# Nanobody designs against a regucalcin-like protein from Marmotini

Target: MGQVEWAAWLDRDKPHNRFNDGKVDTNGRFVAGTMPEASAPGMWEPGQGSLYTLFADRSVVRQLDQLGIHNGLDWSLDHRTLYHVDSLDYSVRAYDYDVQTGGLGSGRHC

Starting nanobody, numbered sequentially like the target: QVQLVESGGGLAKPGGSLRLSCVATGTTFSFYAMGWYRQAPGKDRELVAEIVGEPVLNYADSVKGRFTISRDDAKNAVYLQMSDLKSEDTAVYYCNILRLDSDDSRIGIILYWGQGTRVTVSS

Structure prediction before any mutation:
Amino acid sequence: MGQVEWAAWLDRDKPHNRFNDGKVDTNGRFVAGTMPEASAPGMWEPGQGSLYTLFADRSVVRQLDQLGIHNGLDWSLDHRTLYHVDSLDYSVRAYDYDVQTGGLGSGRHC
Amino acid sequence: QVQLVESGGGLAKPGGSLRLSCVATGTTFSFYAMGWYRQAPGKDRELVAEIVGEPVLNYADSVKGRFTISRDDAKNAVYLQMSDLKSEDTAVYYCNILRLDSDDSRIGIILYWGQGTRVTVSS
């Protein structure tokens, strides 16, 4: 065996994007961000990144777009807030997080 | 490159125990699911046990109460403790990781498989 299988193809409109990292919430949902390849050393096209949630039934939802460089996410202790780090504009944003659905609410700068 | 290496298979008697190990290299701890499948001769591959994130564990009905999946983040490893083994547990056991990932031109849901480790349960 020792092989790789592609089960689904995402982000088809951005063939040079890649997932950087992700985390699983308390209900088994995988939240992960994409970012563009560097156009030159240290240079990235802005607005190319997205944040996705993969649900337990393997459906996928694009939660956010127009992101820069996904460089981390984490939840508050009660999981009612998702924090997202964007390394392209050096920002941390906080989003209301619906634990029952995995949906994101309004975002705000921290 | 993600690589999965299984070990711990072998011969056991009915009622015996084995512990399977799977070590992952070339990946971070960010994964959607990690677990064990098995394939007996003449049968389809079936899920045995999986970890979906840290709090969610799933087991096939046929192994509930007998098998336990666990992980060791420091060793980047997942384990399957098999107890009360039965002849129907005879199979090749494969480690599997399912995650969102990308290559040169694709982003998607990717399954990574190990080479398999054989478990034989016989009287």
């Amino acid at each position: 065996m020792g092989q790789v299988e592609w089960a689904a193809w995402l982000d088809r409109d951005k063939p040079h994007n890649r997932f950087n990292d992700g985390k699983v919430d308390t209900n088994g949902r995988f939240v992960a961000g994409t970012m563009p390849e560097a156009s030159a050393p240290g240079m990235w096209e802005p607005g190319q990144g997205s944040l996705y949630t993969l649900f337990a039934d393997r459906s996928v939802v694009r939660q956010l777009d127009q992101l820069g460089i996904h460089n981390g996410l984490d939840w508050s202790l009660d999981h009612r807030t998702l924090y997202h780090v964007d390394s392209l504009d050096y920002s941390v944003r906080a989003y209301d997080y619906d634990v029952q659905t995995g949906g994101l609410g309004s975002g705000r700068h921290c | 490159q993600v690589q999965l290496v299984e070990s711990g298979g072998g011969l056991a008697k009915p009622g015996g125990s084995l512990r399977l190990s799977c070590v992952a290299t070339g990946t971070t701890f960010s994964f959607y699911a990690m677990g064990w499948y098995r394939q007996a001769p003449g049968k389809d591959r079936e899920l045995v046990a999986e970890i979906v994130g840290e709090p969610v564990l799933n087991y096939a009905d046929s192994v509930k109460g007998r098998f336990t999946i666990s992980r060791d983040d420091a060793k980047n490893a997942v384990y399957l403790q098999m107890s009360d083994l039965k002849s129907e547990d005879t199979a090749v056991y494969y480690c599997n990781i399912l995650r969102l990932d990308s290559d040169d031109s694709r982003i998607g849901i990717i399954l990574y498989w190990g080479q398999g480790t054989r478990v034989t349960v016989s009287s």

All structures and outcomes were computed, and none was confirmed by experiment.

## CDR3 and the target's aromatic surface

With D101E, S102A and D103K, design 1 was predicted to bind less avidly than the template (the best design so far, initially the starting nanobody). Ser102 had touched target Arg18 and Asp103 target Trp6, which Asp101 only grazed. No reliable complex emerged to explain the loss.

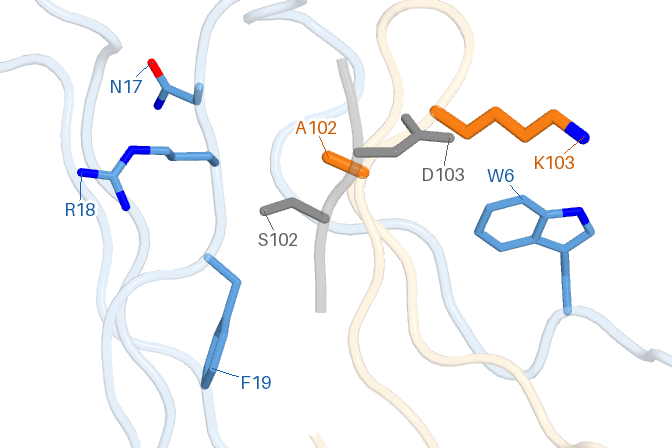
S102A and D103K near target Trp6, Arg18 and Phe19, with old side chains gray, new ones orange and target residues blue. The close-ups each come from a single predicted structure, whose polar contacts are dashed; only those that persist from model to model count as bonds in the text.

Design 2 carried L100W and I107Y, and its predicted binding worsened sharply. Leu100 had rested against target Phe19 and Phe30, and Ile107 against target Asn17, Arg18, Phe19 and Thr34. The larger rings may have crowded this shared surface, though their placement was uncertain.

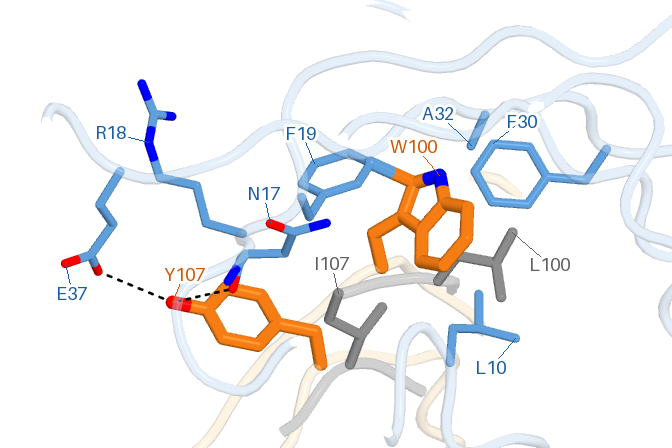
I107Y and L100W near target Leu10, Arg18, Phe19 and Phe30.

## CDR1 and the CDR3 strand

Modeled in design 3, S30Y, I109K and Y112E appeared to impair binding severely, leaving no dependable pose. Ser30 had lacked a steady contact, but Ile109 had lain against target Ala7, Ala8 and Leu54, and Tyr112 against target Val4. Charges plausibly suited these nonpolar neighbors poorly.

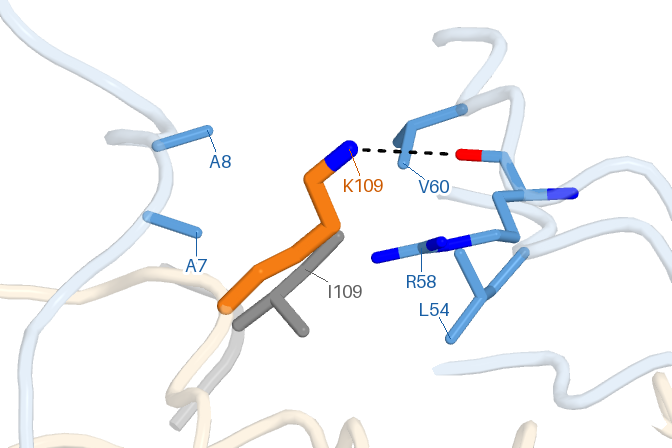
I109K near target Ala7, Ala8 and Leu54.

In design 4, Y32R, P55G and L100M left predicted binding about level, and the template stayed. Position 32 lost target Phe30, Leu54 and its hydrogen bonds, and position 55 lost target Thr26. Flexible Met100 kept both target phenylalanines and added Ala32. Either the lost contacts mattered little or methionine compensated.

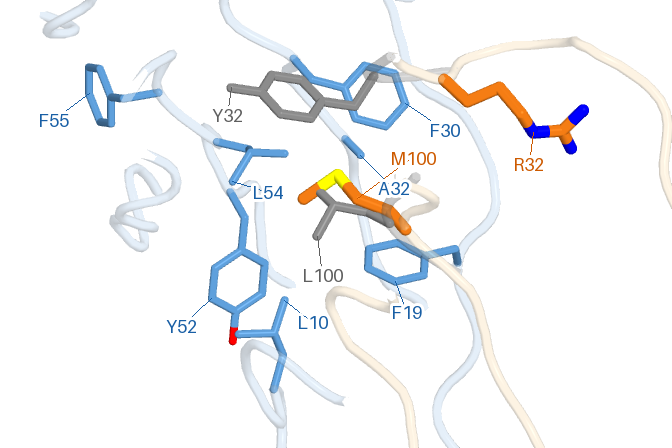
L100M and Y32R near target Phe19, Phe30, Ala32 and Leu54.

With L100Q, D103S and I110V, design 5 was expected to bind much as before and was not adopted. Gln100 still met target Phe19 and Phe30, suggesting tolerance of a polar tip. Val110 stayed against target Trp6, while Ser103 only brushed it.

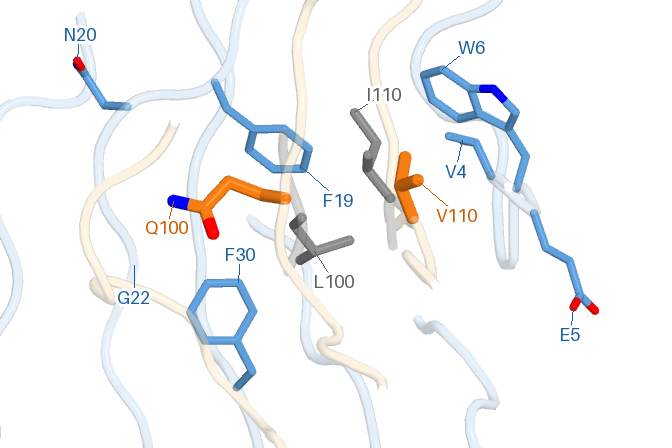
L100Q and I110V near target Trp6, Phe19 and Phe30.

For S102Y and L111T, in design 6, the prediction was weaker binding. Ser102 had touched target Arg18, and Leu111 had met target Glu5 through both packing and a backbone hydrogen bond. Shorter threonine might have covered less, but the complex was too uncertain to tell.

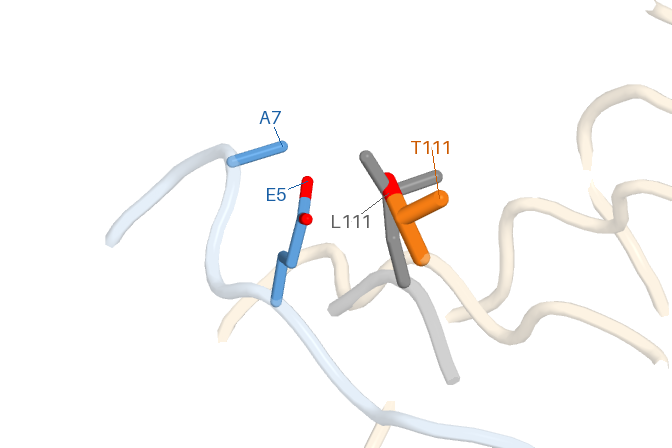
L111T near target Glu5 and Ala7.

Y32W, L98V and S102E appeared to enhance modeled binding, making design 7 the template. Trp32 kept target Phe30 and Leu54, spread over Phe55, Ala56 and Arg58, and moved its hydrogen bonding to the Gly28 backbone. Glu102 hydrogen-bonded to the backbone of target Phe19, while Val98 largely withdrew from target Arg58. The broader ring and the glutamate's bond were both plausible contributors.

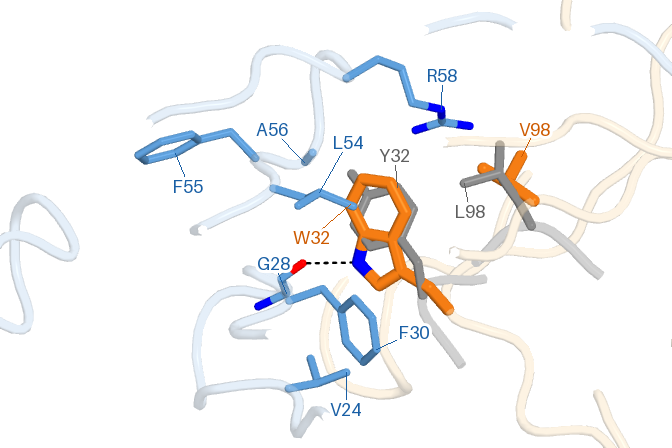
Y32W and L98V near target Gly28, Phe30, Leu54 and Arg58.

In design 8, D104L, I109M and L111R pushed predicted binding far downward, with no trustworthy pose. Asp104 had made no lasting contact, whereas Ile109 and Leu111 had paired with the backbone of target Glu5, Ala7 and Ala8. Their replacements may have disturbed that strand pairing.

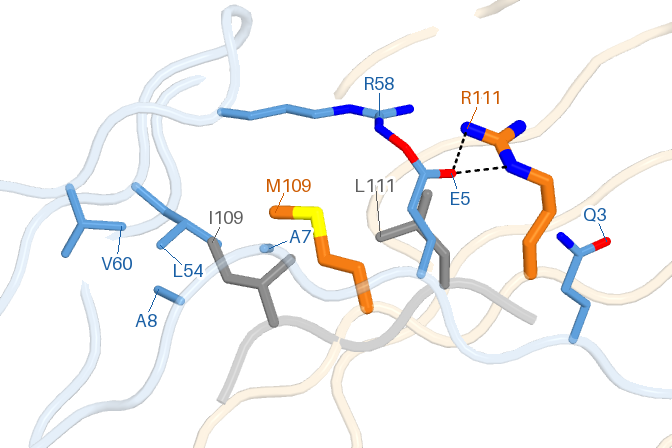
I109M and L111R near target Glu5, Ala7, Ala8 and Leu54.

## The surface around target Phe19

With W32I, I107L and I110V, design 9 was predicted to bind about as well as the template, which stayed. Ile32 retained only target Phe30 and Leu54. Leu107 kept the backbone bond to target Leu10 but shifted its packing from Leu10 to Phe19, and Val110 still met target Trp6. Tryptophan's wide reach seemed dispensable in this combination.

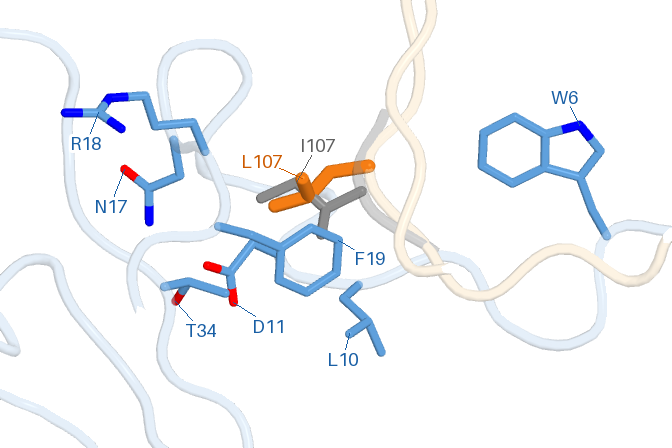
I107L near target Leu10, Arg18, Phe19 and Thr34.

Design 10 combined L100E and I107L; computed binding held, as did the template. Glu100 lost target Leu10 but kept Phe19 and Phe30, perhaps through the nonpolar stem of its side chain. Leu107 again reached target Phe19.

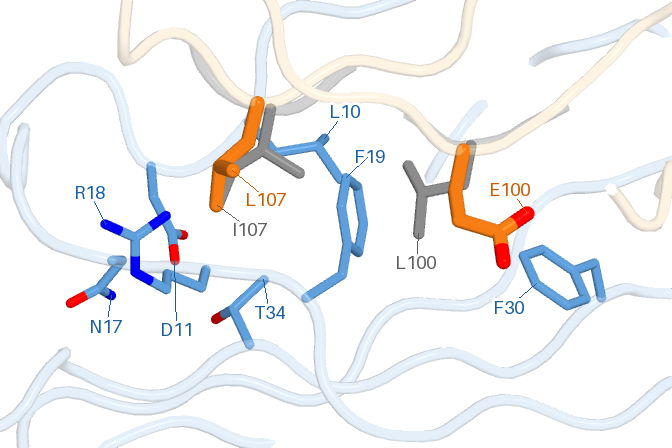
I107L and L100E near target Leu10, Phe19 and Phe30.

## CDR2 and the target's opening strand

G53R, D101E and G108D appeared to weaken modeled binding greatly in design 11, and no credible complex formed. Gly53 had skimmed target Val24, Asp101 target Trp6, and Gly108 target Trp6, Ala8, Trp9 and Leu10. Either glycine may have lacked room for a charged side chain.

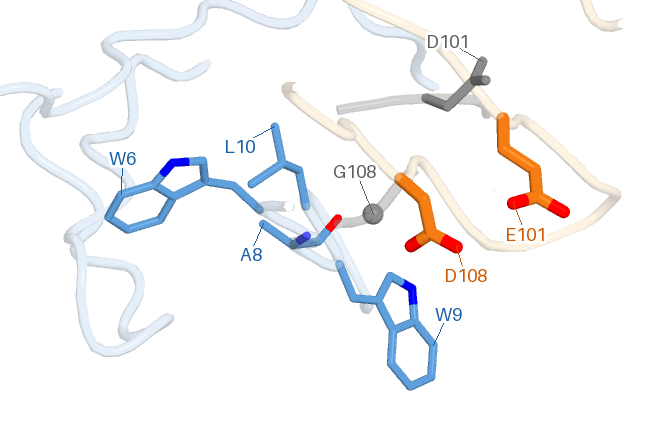
G108D and D101E near target Trp6, Ala8, Trp9 and Leu10.

V56F and I110V moved predicted binding essentially nowhere, so design 12 was set aside. Phe56 extended valine's contact with target Asn27 to Thr26 and Gly28, and Val110 remained on target Trp6. Binder Val52 lost target Ala56, possibly offsetting the wider coverage.

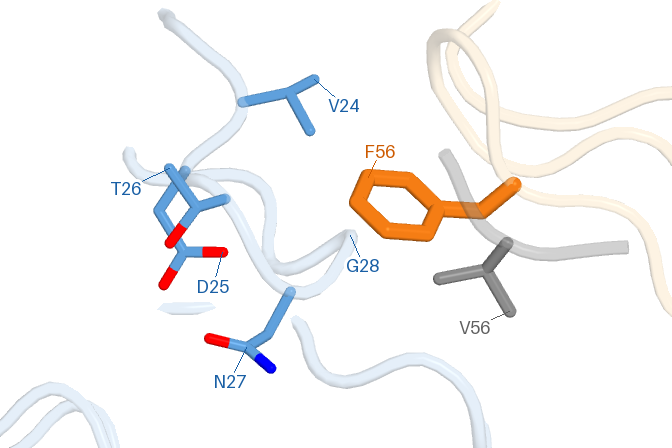
V56F near target Thr26, Asn27 and Gly28.

With E102T, R106Y and L111S, design 13 was expected to bind less avidly. Thr102 preserved the bond to target Phe19, but Tyr106 kept only target Trp9, losing Trp6. Ser111 retained its backbone bond while giving up packing against target Glu5 and Ala7. Reduced cover of this strand was a likely cause.

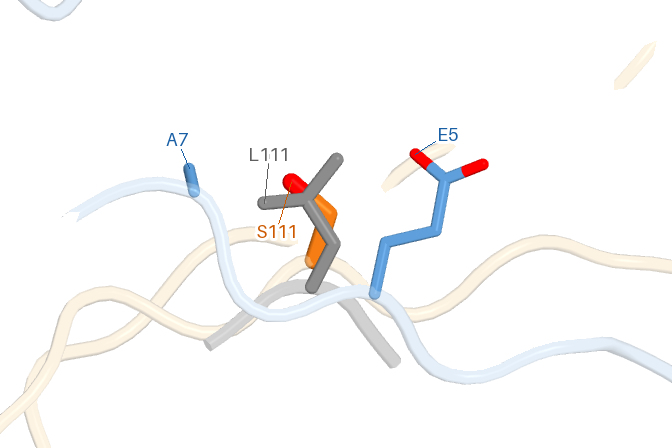
L111S near target Glu5 and Ala7.

Design 14 brought G53E, V56F and L111N, and predicted binding declined. Glu53 pressed against target Val24, and Phe56 spanned target Val24, Thr26, Asn27 and Gly28. Asn111, like serine, kept only the backbone bond to target Glu5. Since V56F had been tolerated in design 12, suspicion fell on the charge beside valine or the missing leucine.

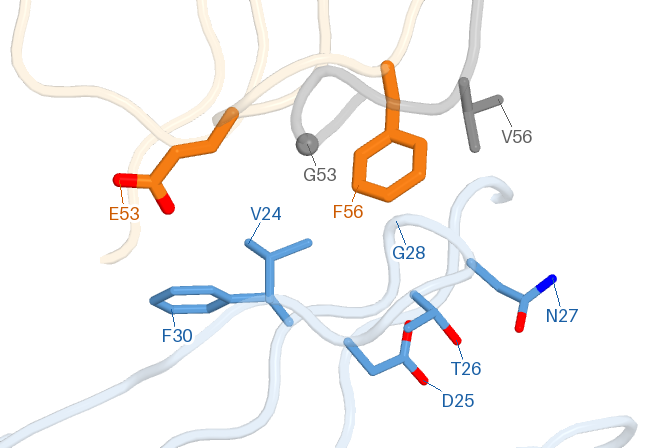
V56F and G53E near target Val24, Thr26, Asn27 and Gly28.

## CDR1 and the CDR3 turn

W32I and I107L appeared to strengthen modeled binding, and design 15 became the template. Ile32 touched only target Phe30, while Leu107 added target Phe19 without losing Leu10. Binder Tyr37 gained hydrogen bonds to target Arg58 and the Ala56 backbone, perhaps using space that tryptophan had vacated. Design 9 differed only by I110V, suggesting that Ile110 was needed for this gain.

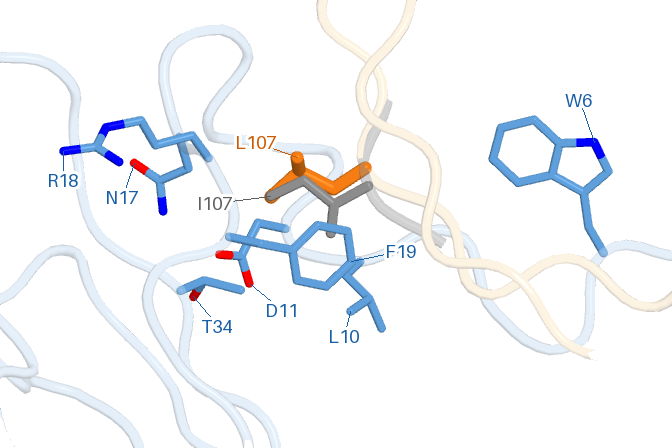
I107L near target Leu10, Asn17, Arg18, Phe19 and Thr34.

In design 16, I32L, S105R and L107Y pushed predicted binding downward. Leu32 still met target Phe30, but Arg105 lost serine's contact with target Pro15. Tyr107 kept its backbone bond yet stopped packing against target Leu10, Phe19 and Thr34, and binder Glu102 lost its bond to Phe19. As in design 2, the ring may have fitted poorly.

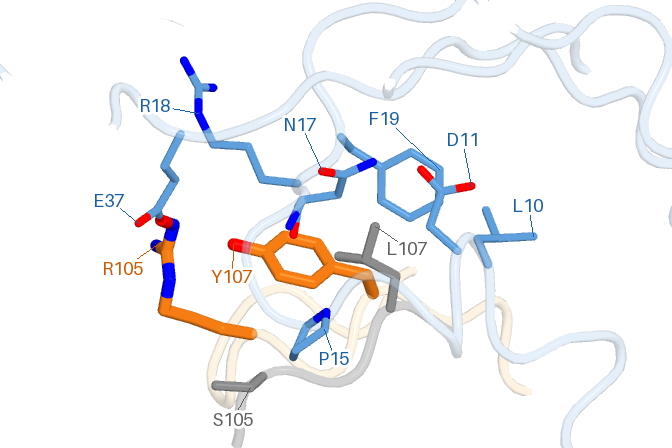
L107Y and S105R near target Leu10, Pro15, Arg18 and Phe19.

## CDR2 and the loop at target Asn27

With V56H, N58R and I109M, design 17 was predicted to bind more weakly. His56 lost target Val24, and binder Arg58 lacked asparagine's bond to the target Asn27 backbone. Met109 kept the strand pairing but traded target Leu10 for Ala8 and Arg58. Binder Tyr37 also lost its bond to target Ala56, so several small losses may have accumulated.

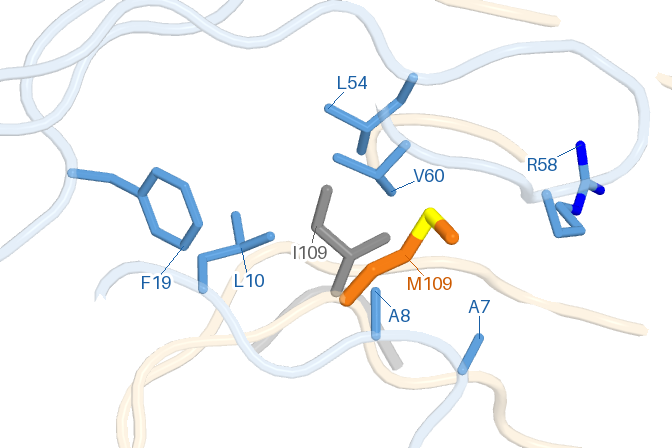
I109M near target Ala7, Leu10, Leu54 and Arg58.

For V56F, N58R and D101Y, predicted binding improved, and design 18 became the template. Phe56 covered target Thr26, Asn27 and Gly28, and Tyr101 settled against target Trp6, which aspartate had only grazed. Binder Arg58 kept the Asn27 backbone bond and touched target Ala56, despite lying near the like-charged target Arg58. Tyr37 lost its target contacts. Aromatic packing may have outweighed these costs, though no change was isolated.

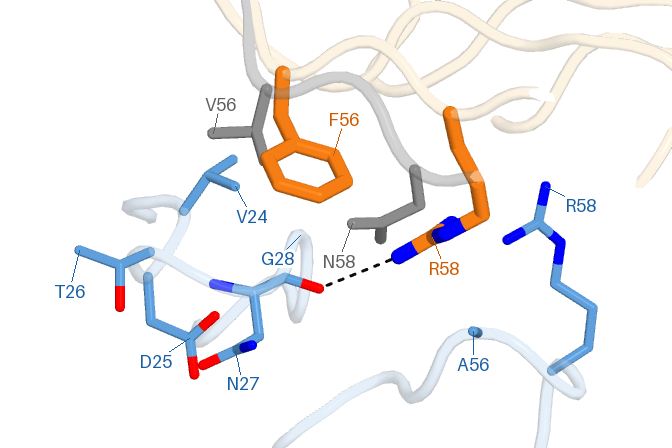
V56F and N58R near target Thr26, Asn27, Gly28, Ala56 and Arg58.

## What the target wants

Design 18 was the best overall, with a confidently modeled interface and far better predicted binding than the start. It carried Y32I, V56F, N58R, L98V, D101Y, S102E and I107L.

Final sequence: QVQLVESGGGLAKPGGSLRLSCVATGTTFSFIAMGWYRQAPGKDRELVAEIVGEPFLRYADSVKGRFTISRDDAKNAVYLQMSDLKSEDTAVYYCNIVRLYEDDSRLGIILYWGQGTRVTVSS

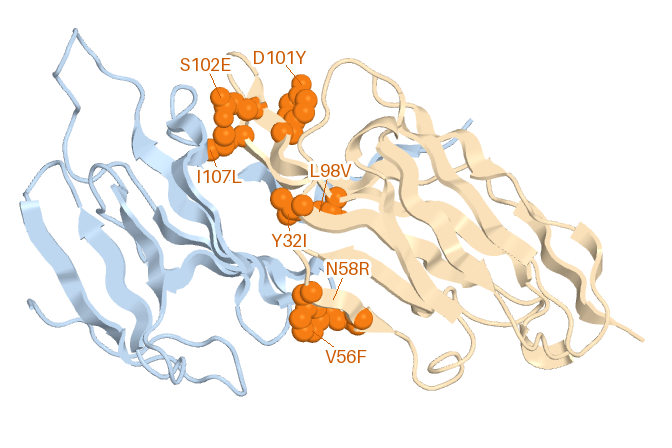
The final complex, with the target pale blue, the binder pale orange and side chains differing from the start as orange spheres.

The predictions favored a CDR3 running along the target's opening strand, with binder Leu107, Ile109, Leu111 and Trp113 bonded backbone to backbone with target Leu10, Ala8, Ala7, Glu5 and Gln3. Branched aliphatic side chains suited positions 107 and 109 through 111. Around them, the favored arrangement placed Tyr101 and Arg106 against target Trp6, Glu102 at the target Phe19 backbone, and Leu100 against target Phe19 and Phe30, although position 100 also accepted flexible polar residues.

Outside CDR3, the predictions favored Ile32 beside target Phe30, Phe56 and Arg58 at the target Asn27 loop, and a salt bridge from binder Glu50 to target Arg58.

They disfavored designs with tyrosine at 107, lysine or methionine at 109, polar or charged residues at 111, glutamate at 101, or charges replacing Gly53 or Gly108. Each of these came with other changes, so the individual penalties remained inferences.